Fitting a nanobody to a plasmid stabilization protein

The chemical problem at this site was how to cover a largely helical surface on which oily side chains lay among charged and polar ones, with a strand at one edge. The target was a plasmid stabilization protein from Candidatus Lokiarchaeota, and the binder was a nanobody. All structures and binding effects were computed estimates that only experiments could confirm.

The target sequence: MADREWTIELSKSAEDNMDQILLHISQKISHQQVQAFLRGFYDTLEDIKRFPRMYAKLLDLDNPNIRHFIYNKYRIVYELIETERVIRILTIFHSRQQLRLSNII

The starting nanobody: QVQLVESGGGLVQAGGSLRLSCAASGLTISKYLLGWFRQAPGKEREFVAAISPKGYTNYADSVKGRFTISRDNSKNTQYLQMNSLKPEDTAVYYCAALGVTFGPSLGFHLYWGQGTQVTVSS

Here is the predicted structure of the unmutated complex.
């Protein structure tokens, strides 16, 4: 039995978001806090690989494959691409900000 | 095996300048968040500067306008240009590289150099 494992990729927008988030936390958080932040973030991503639908649907869209969660004050929006077994991180933004639909498409 | 090796430290008079280099081997810096930290005797290691893969920079308030971080991907090396040095800048300076990966394997890697001493005399 060969199970095709889900893989995670970032949209170009999410790459920019991650770039800026890492830059910000490196300034404000000690060495151990940076590692703890990343360890927890990656643990959450591993959970999503195992249970892709564990987090809520994005209610602004009538699309069951677009989901979101909050990690450490950031909202992460992701898309399930069933045919490729890909979880695409669409955008990452501070949870106090409103979602811009242009960042999803 | 990954190594980060700092150079360019030394003794300098207040108001002077130094340029630190950090050469990397066993990794390609172009995809890494790069940074400099410093540690004075009896104090915790503190952030100095960072530069992202896309070239965005951040600086500690105490060094803004005086220090400039840069990277030369073709030489696999990052730099810290330190101008208008003060006795308070005296510390061991460490370079760092943080890489994150996505795709089939998820992970992150944080690497440190061995440090170079900078001493600023009044």
């Amino acid at each position: 039995m060969a199970d095709r494992e889900w893989t995670i990729e970032l949209s170009k927008s999410a790459e920019d978001n991650m770039d800026q988030i890492l830059l910000h936390i490196s300034q404000k958080i000690s060495h151990q806090q940076v590692q703890a932040f990343l360890r927890g973030f990656y643990d959450t991503l591993e959970d999503i690989k195992r249970f892709p639908r564990m987090y809520a649907k994005l209610l602004d869209l009538d699309n069951p494959n677009i989901r979101h969660f909050i990690y450490n004050k950031y909202r992460i929006v992701y898309e399930l691409i069933e045919t490729e077994r890909v979880i695409r991180i669409l955008t990452i933004f501070h949870s106090r900000q409103q979602l811009r639909l242009s960042n999803i498409i | 095996q990954v190594q980060l090796v700092e150079s360019g430290g030394g003794l300098v008079q207040a108001g002077g300048s130094l340029r630190l280099s950090c050469a990397a081997s066993g990794l390609t810096i172009s995809k890494y968040l790069l940074g400099w930290f410093r540690q004075a005797p009896g104090k915790e290691r503190e952030f100095v500067a960072a530069i992202s893969p896309k070239g965005y920079t951040n600086y500690a308030d105490s060094v803004k306008g005086r220090f400039t971080i840069s990277r030369d991907n073709s030489k696999n090396t990052q730099y810290l240009q330190m101008n208008s040095l003060k006795p308070e800048d005296t510390a061991v300076y460490y370079c760092a590289a943080l890489g994150v990966t996505f795709g089939p394997s998820l992970g992150f890697h944080l690497y440190w150099g061995q440090g170079t001493q900078v001493t600023v005399s009044s």

Numbering ran sequentially along each chain, without an antibody scheme. Every mutation was made in the nanobody and judged against the parent sequence, meaning the best design up to that point.

We began with S52T/V100A/G103M/P104Y. In CDR2, S52 hydrogen-bonded to the target's D19. In CDR3, V100 rested on target L22 and L38, G103 paired backbones with I8, and the P104 backbone bonded to K49. The prediction was a far weaker hold on the target. No reliable complex emerged, so no single mutation could be blamed.

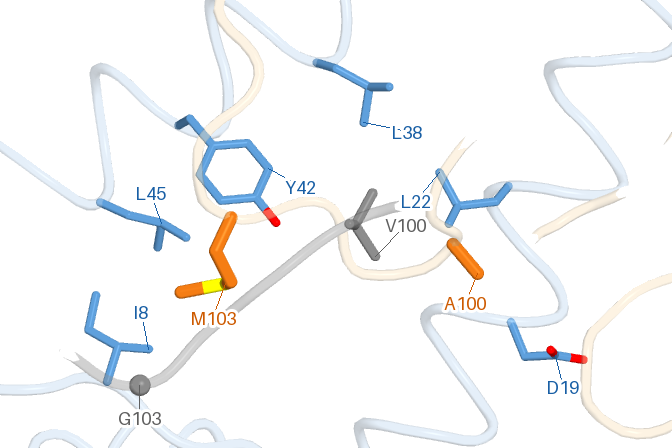
G103M and V100A overlaid on the parent's pose near target I8, L22 and L38, with old side chains gray, new ones orange and target residues blue. Only one of the repeated predictions is pictured each time, with dashes for its possible hydrogen bonds; some don't hold up in repeat predictions, and the text doesn't count them.

Next came F108Q, replacing a CDR3 ring that lay against the target's Q35, L38, R39 and Y42. Predicted affinity fell steeply, and the binder found no dependable placement. A flexible amide probably could not stand in for a flat ring there.

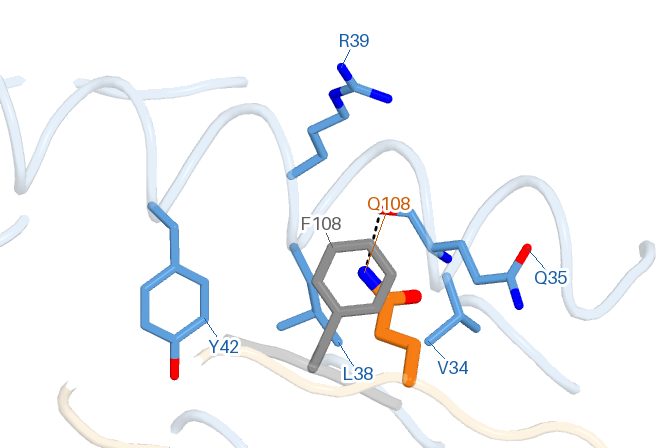
F108Q with target Q35, L38, R39 and Y42.

P53I/N58K/T101R/G107D altered both CDR2 and CDR3. P53 grazed the target's D19, N58 touched and hydrogen-bonded to L23 and Q27, and the T101 and G107 backbones bonded to Y42. In the model, this mutant seemed to favor complex formation, and it became the parent sequence. I53 gained a backbone bond to target D19, perhaps because isoleucine has the amide hydrogen that proline lacks. K58 still leaned on L23 and Q27, while R101 and D107 made no lasting contact, and the backbones of binder P104 and S105 took over bonding to Y42. The credit belonged to the set.

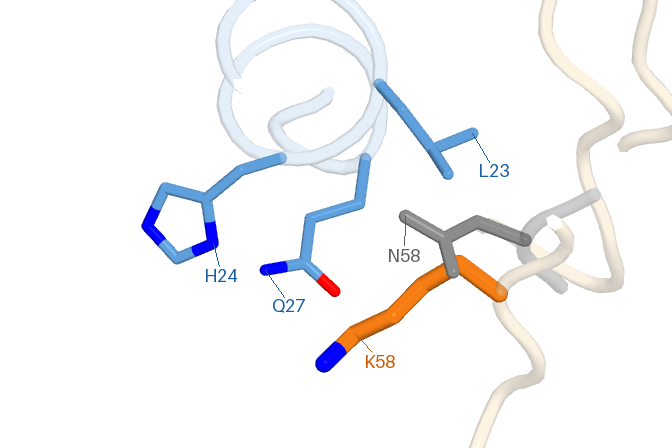
N58K with target L23, H24 and Q27.

In I51Y/L98F/F102Y/S105W, the old I51 brushed target L23, L98 brushed S26 and V34, F102 lay against F41 and Y42, and the S105 backbone bonded to Y42. The calculation flagged it as probably looser than the parent sequence. F98 reached target V34 and L38, but the other new rings found no stable partner. The extra bulk may have displaced CDR3.

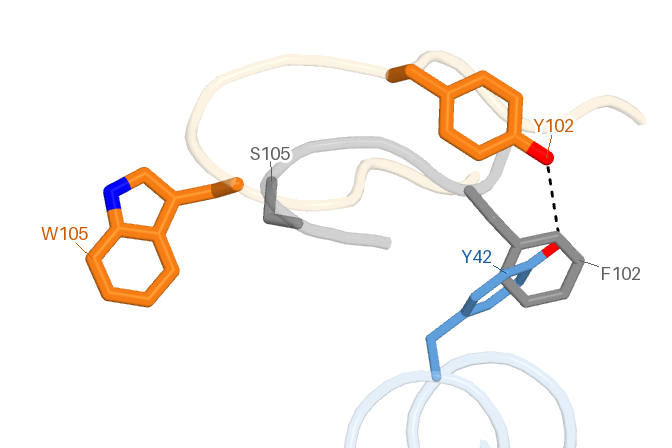
F102Y and S105W near target Y42, with the parent overlaid on the new pose.

F108H changed the ring that now touched the target's H31, V34, Q35 and L38. This variant was predicted to engage the target about as strongly as the parent sequence, which was retained. H108 settled against target L38 and Y42. Histidine may have preserved the flat face that glutamine lacked, although the two were tested in different parents.

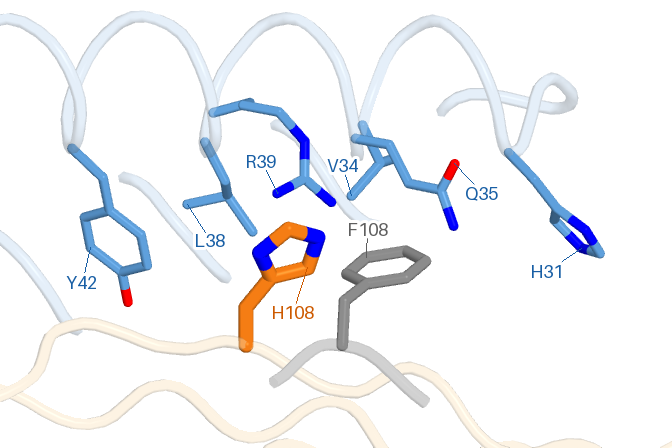
F108H with target H31, Q35, L38 and Y42.

Then came Y56R/T57I/L98Q/G103S. Y56 hydrogen-bonded to target D16 and touched Q20, T57 grazed L23, L98 grazed S26 and V34, and the G103 backbone bonded to Y42. With these changes, the model suggested, the binder might well bind less avidly. R56 formed salt bridges to target D16 and D19, and S103 bonded to the I8 backbone, but binder F102, P104 and S105 lost their contacts with Y42. The new charge pairs apparently did not repay that loss.

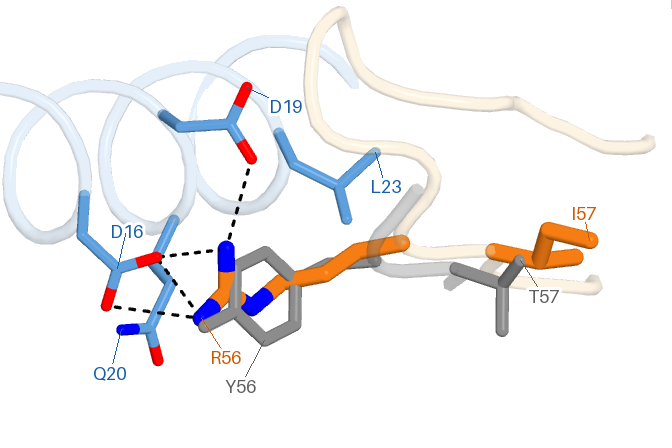
Y56R and T57I with target D16, D19, Q20 and L23.

V100K/L110I changed CDR3 residues that rested on the target's L38 and H31, respectively. If it were adopted, the target was expected to be held far more weakly. The complex could not be modelled with assurance. A charge beside leucine was a plausible cause, though it was not tested alone.

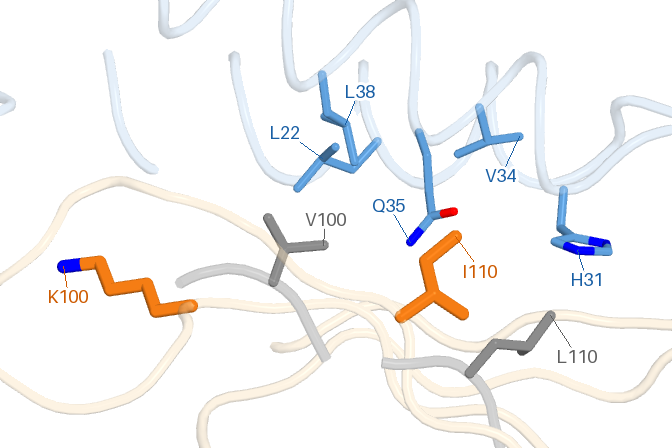
V100K and L110I with target L22, H31 and L38.

P104R/D107G replaced a proline whose backbone bonded to target Y42 and an aspartate with no lasting contact. Computed affinity improved, and this became the parent sequence. R104 lay against target T7 and bonded to K49 through its backbone, while the restored G107 regained its bond to Y42. Binder L98 and V100 also recovered contacts with target L38 and L22, suggesting that the whole loop had reseated.

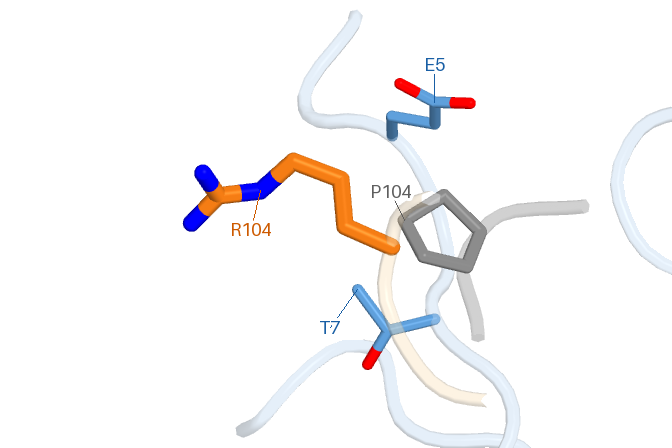
P104R near target E5 and T7, with the parent overlaid on the new pose.

S52E/T57I/L106F/G107Y followed. S52 bonded to target D19, both it and T57 touched L23, L106 nestled among I8, Y42, L45, E46 and K49, and the G107 backbone bonded to Y42. The mutant seemed, by calculation, to strongly disfavor complex formation. It gave no trustworthy structure. Repulsion between E52 and target D19, or crowding by the new rings, could have been responsible.

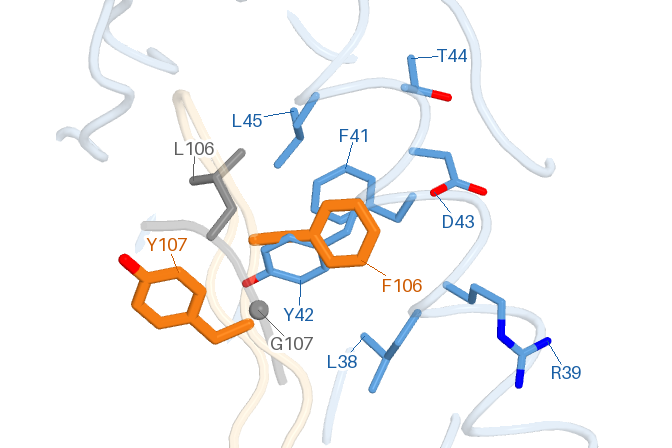
L106F and G107Y overlaid on the parent's pose near target R39, Y42 and L45.

S52A alone removed the hydroxyl from a serine that bonded to target D19 and touched L23. It was flagged as probably indistinguishable in predicted binding, and the parent sequence stayed. A52 kept the L23 contact, so the hydrogen bond appeared dispensable.

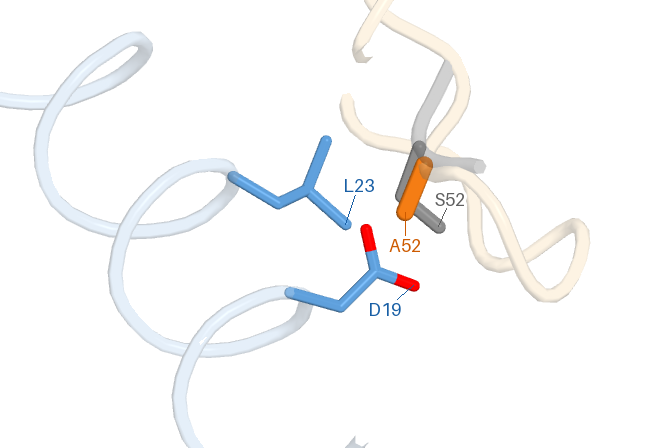
S52A with target D19 and L23.

L98S/F102Y/R104K/G107L lay entirely in CDR3. L98 touched target L38, F102 sat among I8, L10, F41, Y42 and L45, R104 met T7 and K49, and G107 bonded to Y42. The modelled variant engaged the target far less strongly than the parent sequence. No convincing pose was found. A hydroxyl in the oily pocket around F102 was one possible cost among several.

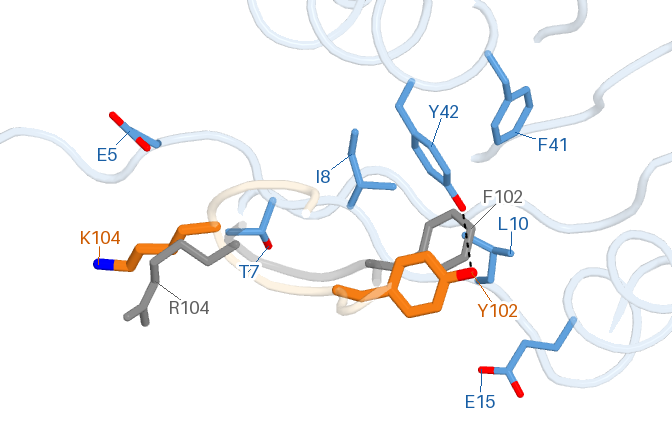
F102Y and R104K with target T7, I8, L10, F41 and Y42.

In Y56L/L98K/V100P/L106I, the old Y56 touched target Q20, L98 touched L38, V100 touched L22, and L106 filled its site between I8 and the helix carrying Y42. Predictions suggested that this binder might well bind much less avidly. Its position on the target was left uncertain. Proline and a beta-branched isoleucine may have distorted the loop.

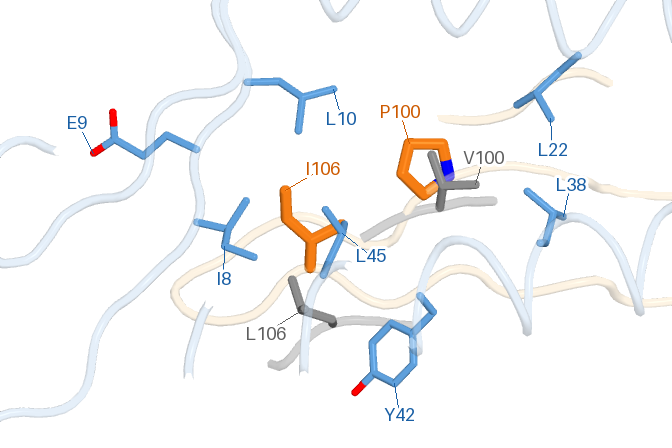
L106I and V100P with target I8, L22, Y42 and L45.

For K58V/R104K/L106V/G107I, the parent's K58 leaned on target L23 and Q27, R104 met T7 and K49, L106 occupied the same site, and G107 bonded to Y42. The target was predicted to be held far more weakly. V58 and K104 kept the old contacts, but V106 reached only Y42 and I107 lost its bond. That pointed toward positions 106 and 107, without separating them.

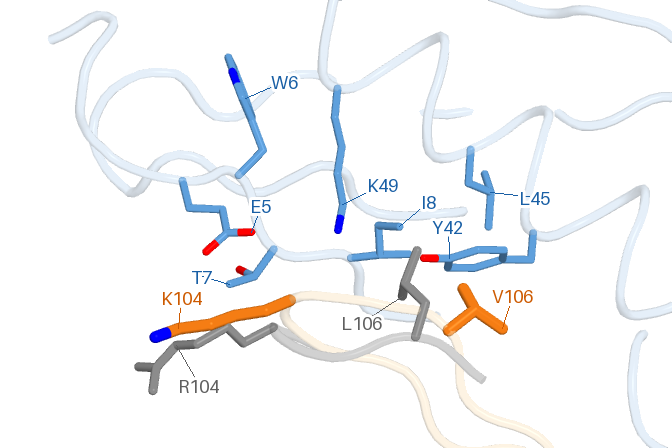
L106V and R104K with target T7, I8, Y42, L45 and K49.

F102L exchanged the ring that sat among the target's I8, L10, F41, Y42 and L45. Predicted affinity declined. Leucine still touched I8, L10 and Y42 but lost F41 and L45, so it probably underfilled the pocket.

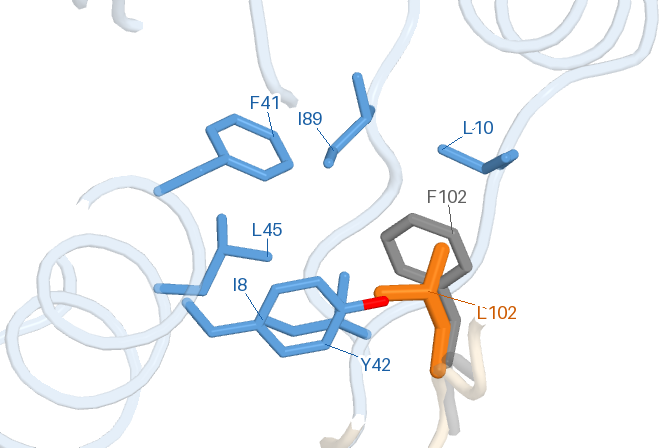
F102L with target I8, L10, F41, Y42 and L45.

L106K/L110Y replaced the leucine among target I8, Y42, L45, E46 and K49, and another that skimmed H31 and Q35. The computed result disfavored complex formation. Y110 gained contact with target H31, V34 and Q35. K106 formed salt bridges to E5 and E46, but gave up the nonpolar contacts and approached the like-charged K49, which probably outweighed those gains.

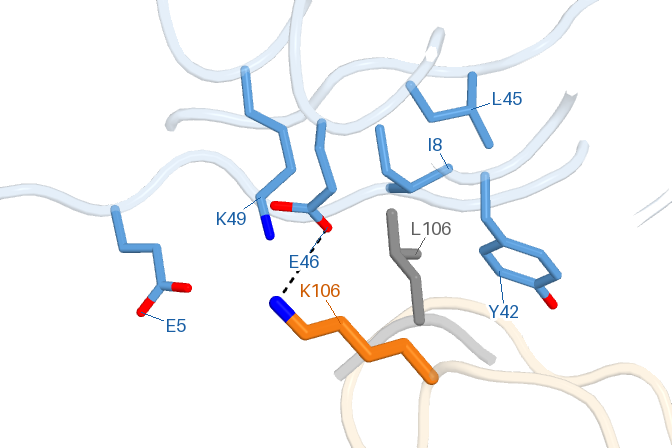
L106K with target E5, I8, Y42, E46 and K49.

R104Y changed the residue that lay on target T7 and bonded to K49 through its backbone. It was flagged as probably tighter in the model, and was carried forward. Y104 kept both interactions, while small gains and losses appeared elsewhere, so the contacts did not clearly explain the improvement.

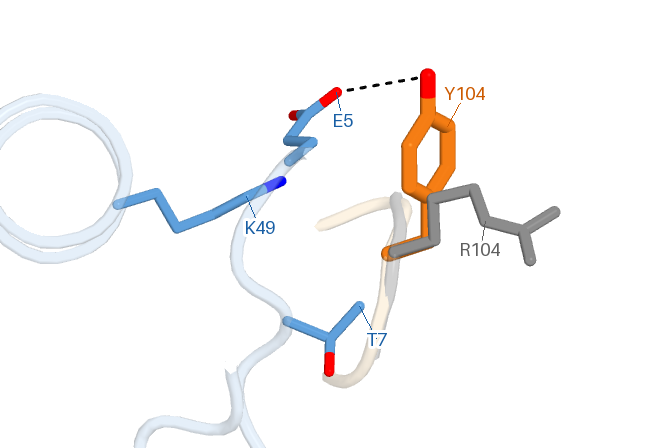
R104Y with target E5, T7 and K49.

That mutant was the best overall, differing from the start by P53I/N58K/T101R/P104Y. It had a confidently modelled interface and far better predicted binding. Because Y104 had also appeared in the very first mutant, it showed how a useful residue could be hidden by its companions or its background.

The final sequence: QVQLVESGGGLVQAGGSLRLSCAASGLTISKYLLGWFRQAPGKEREFVAAISIKGYTKYADSVKGRFTISRDNSKNTQYLQMNSLKPEDTAVYYCAALGVRFGYSLGFHLYWGQGTQVTVSS

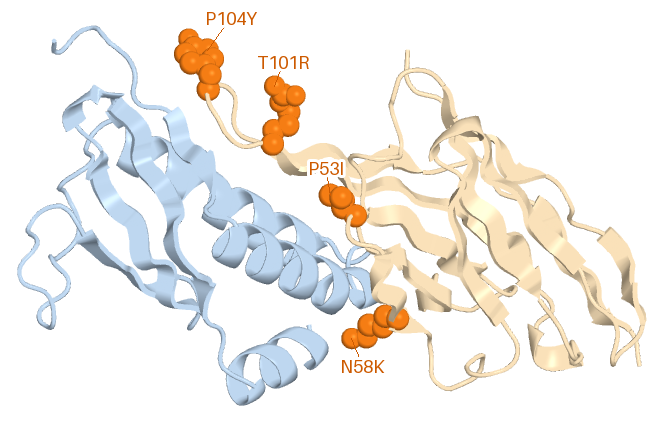
The final complex, with the target pale blue, the binder pale orange and side chains that differ from the start as orange spheres.

What the predictions favored, then, was a CDR3 that filled the nonpolar surface around the target's Y42. On the binder, that meant phenylalanine at 102, leucine at 106 and a flat ring at 108, with tyrosine at 104 against target T7. Valine at 100 and glycines at 103 and 107 were best kept, although the evidence came from combined mutations. In CDR2, the favored design used a small residue at 52, the I53 backbone and K54 to meet the target's acidic D16 and D19, with K58 against L23 and Q27. The things to avoid were shrinking the side chain at 102, losing the ring at 108 and, more tentatively, adding nonpolar bulk at 107 or trading snug nonpolar contacts for salt bridges.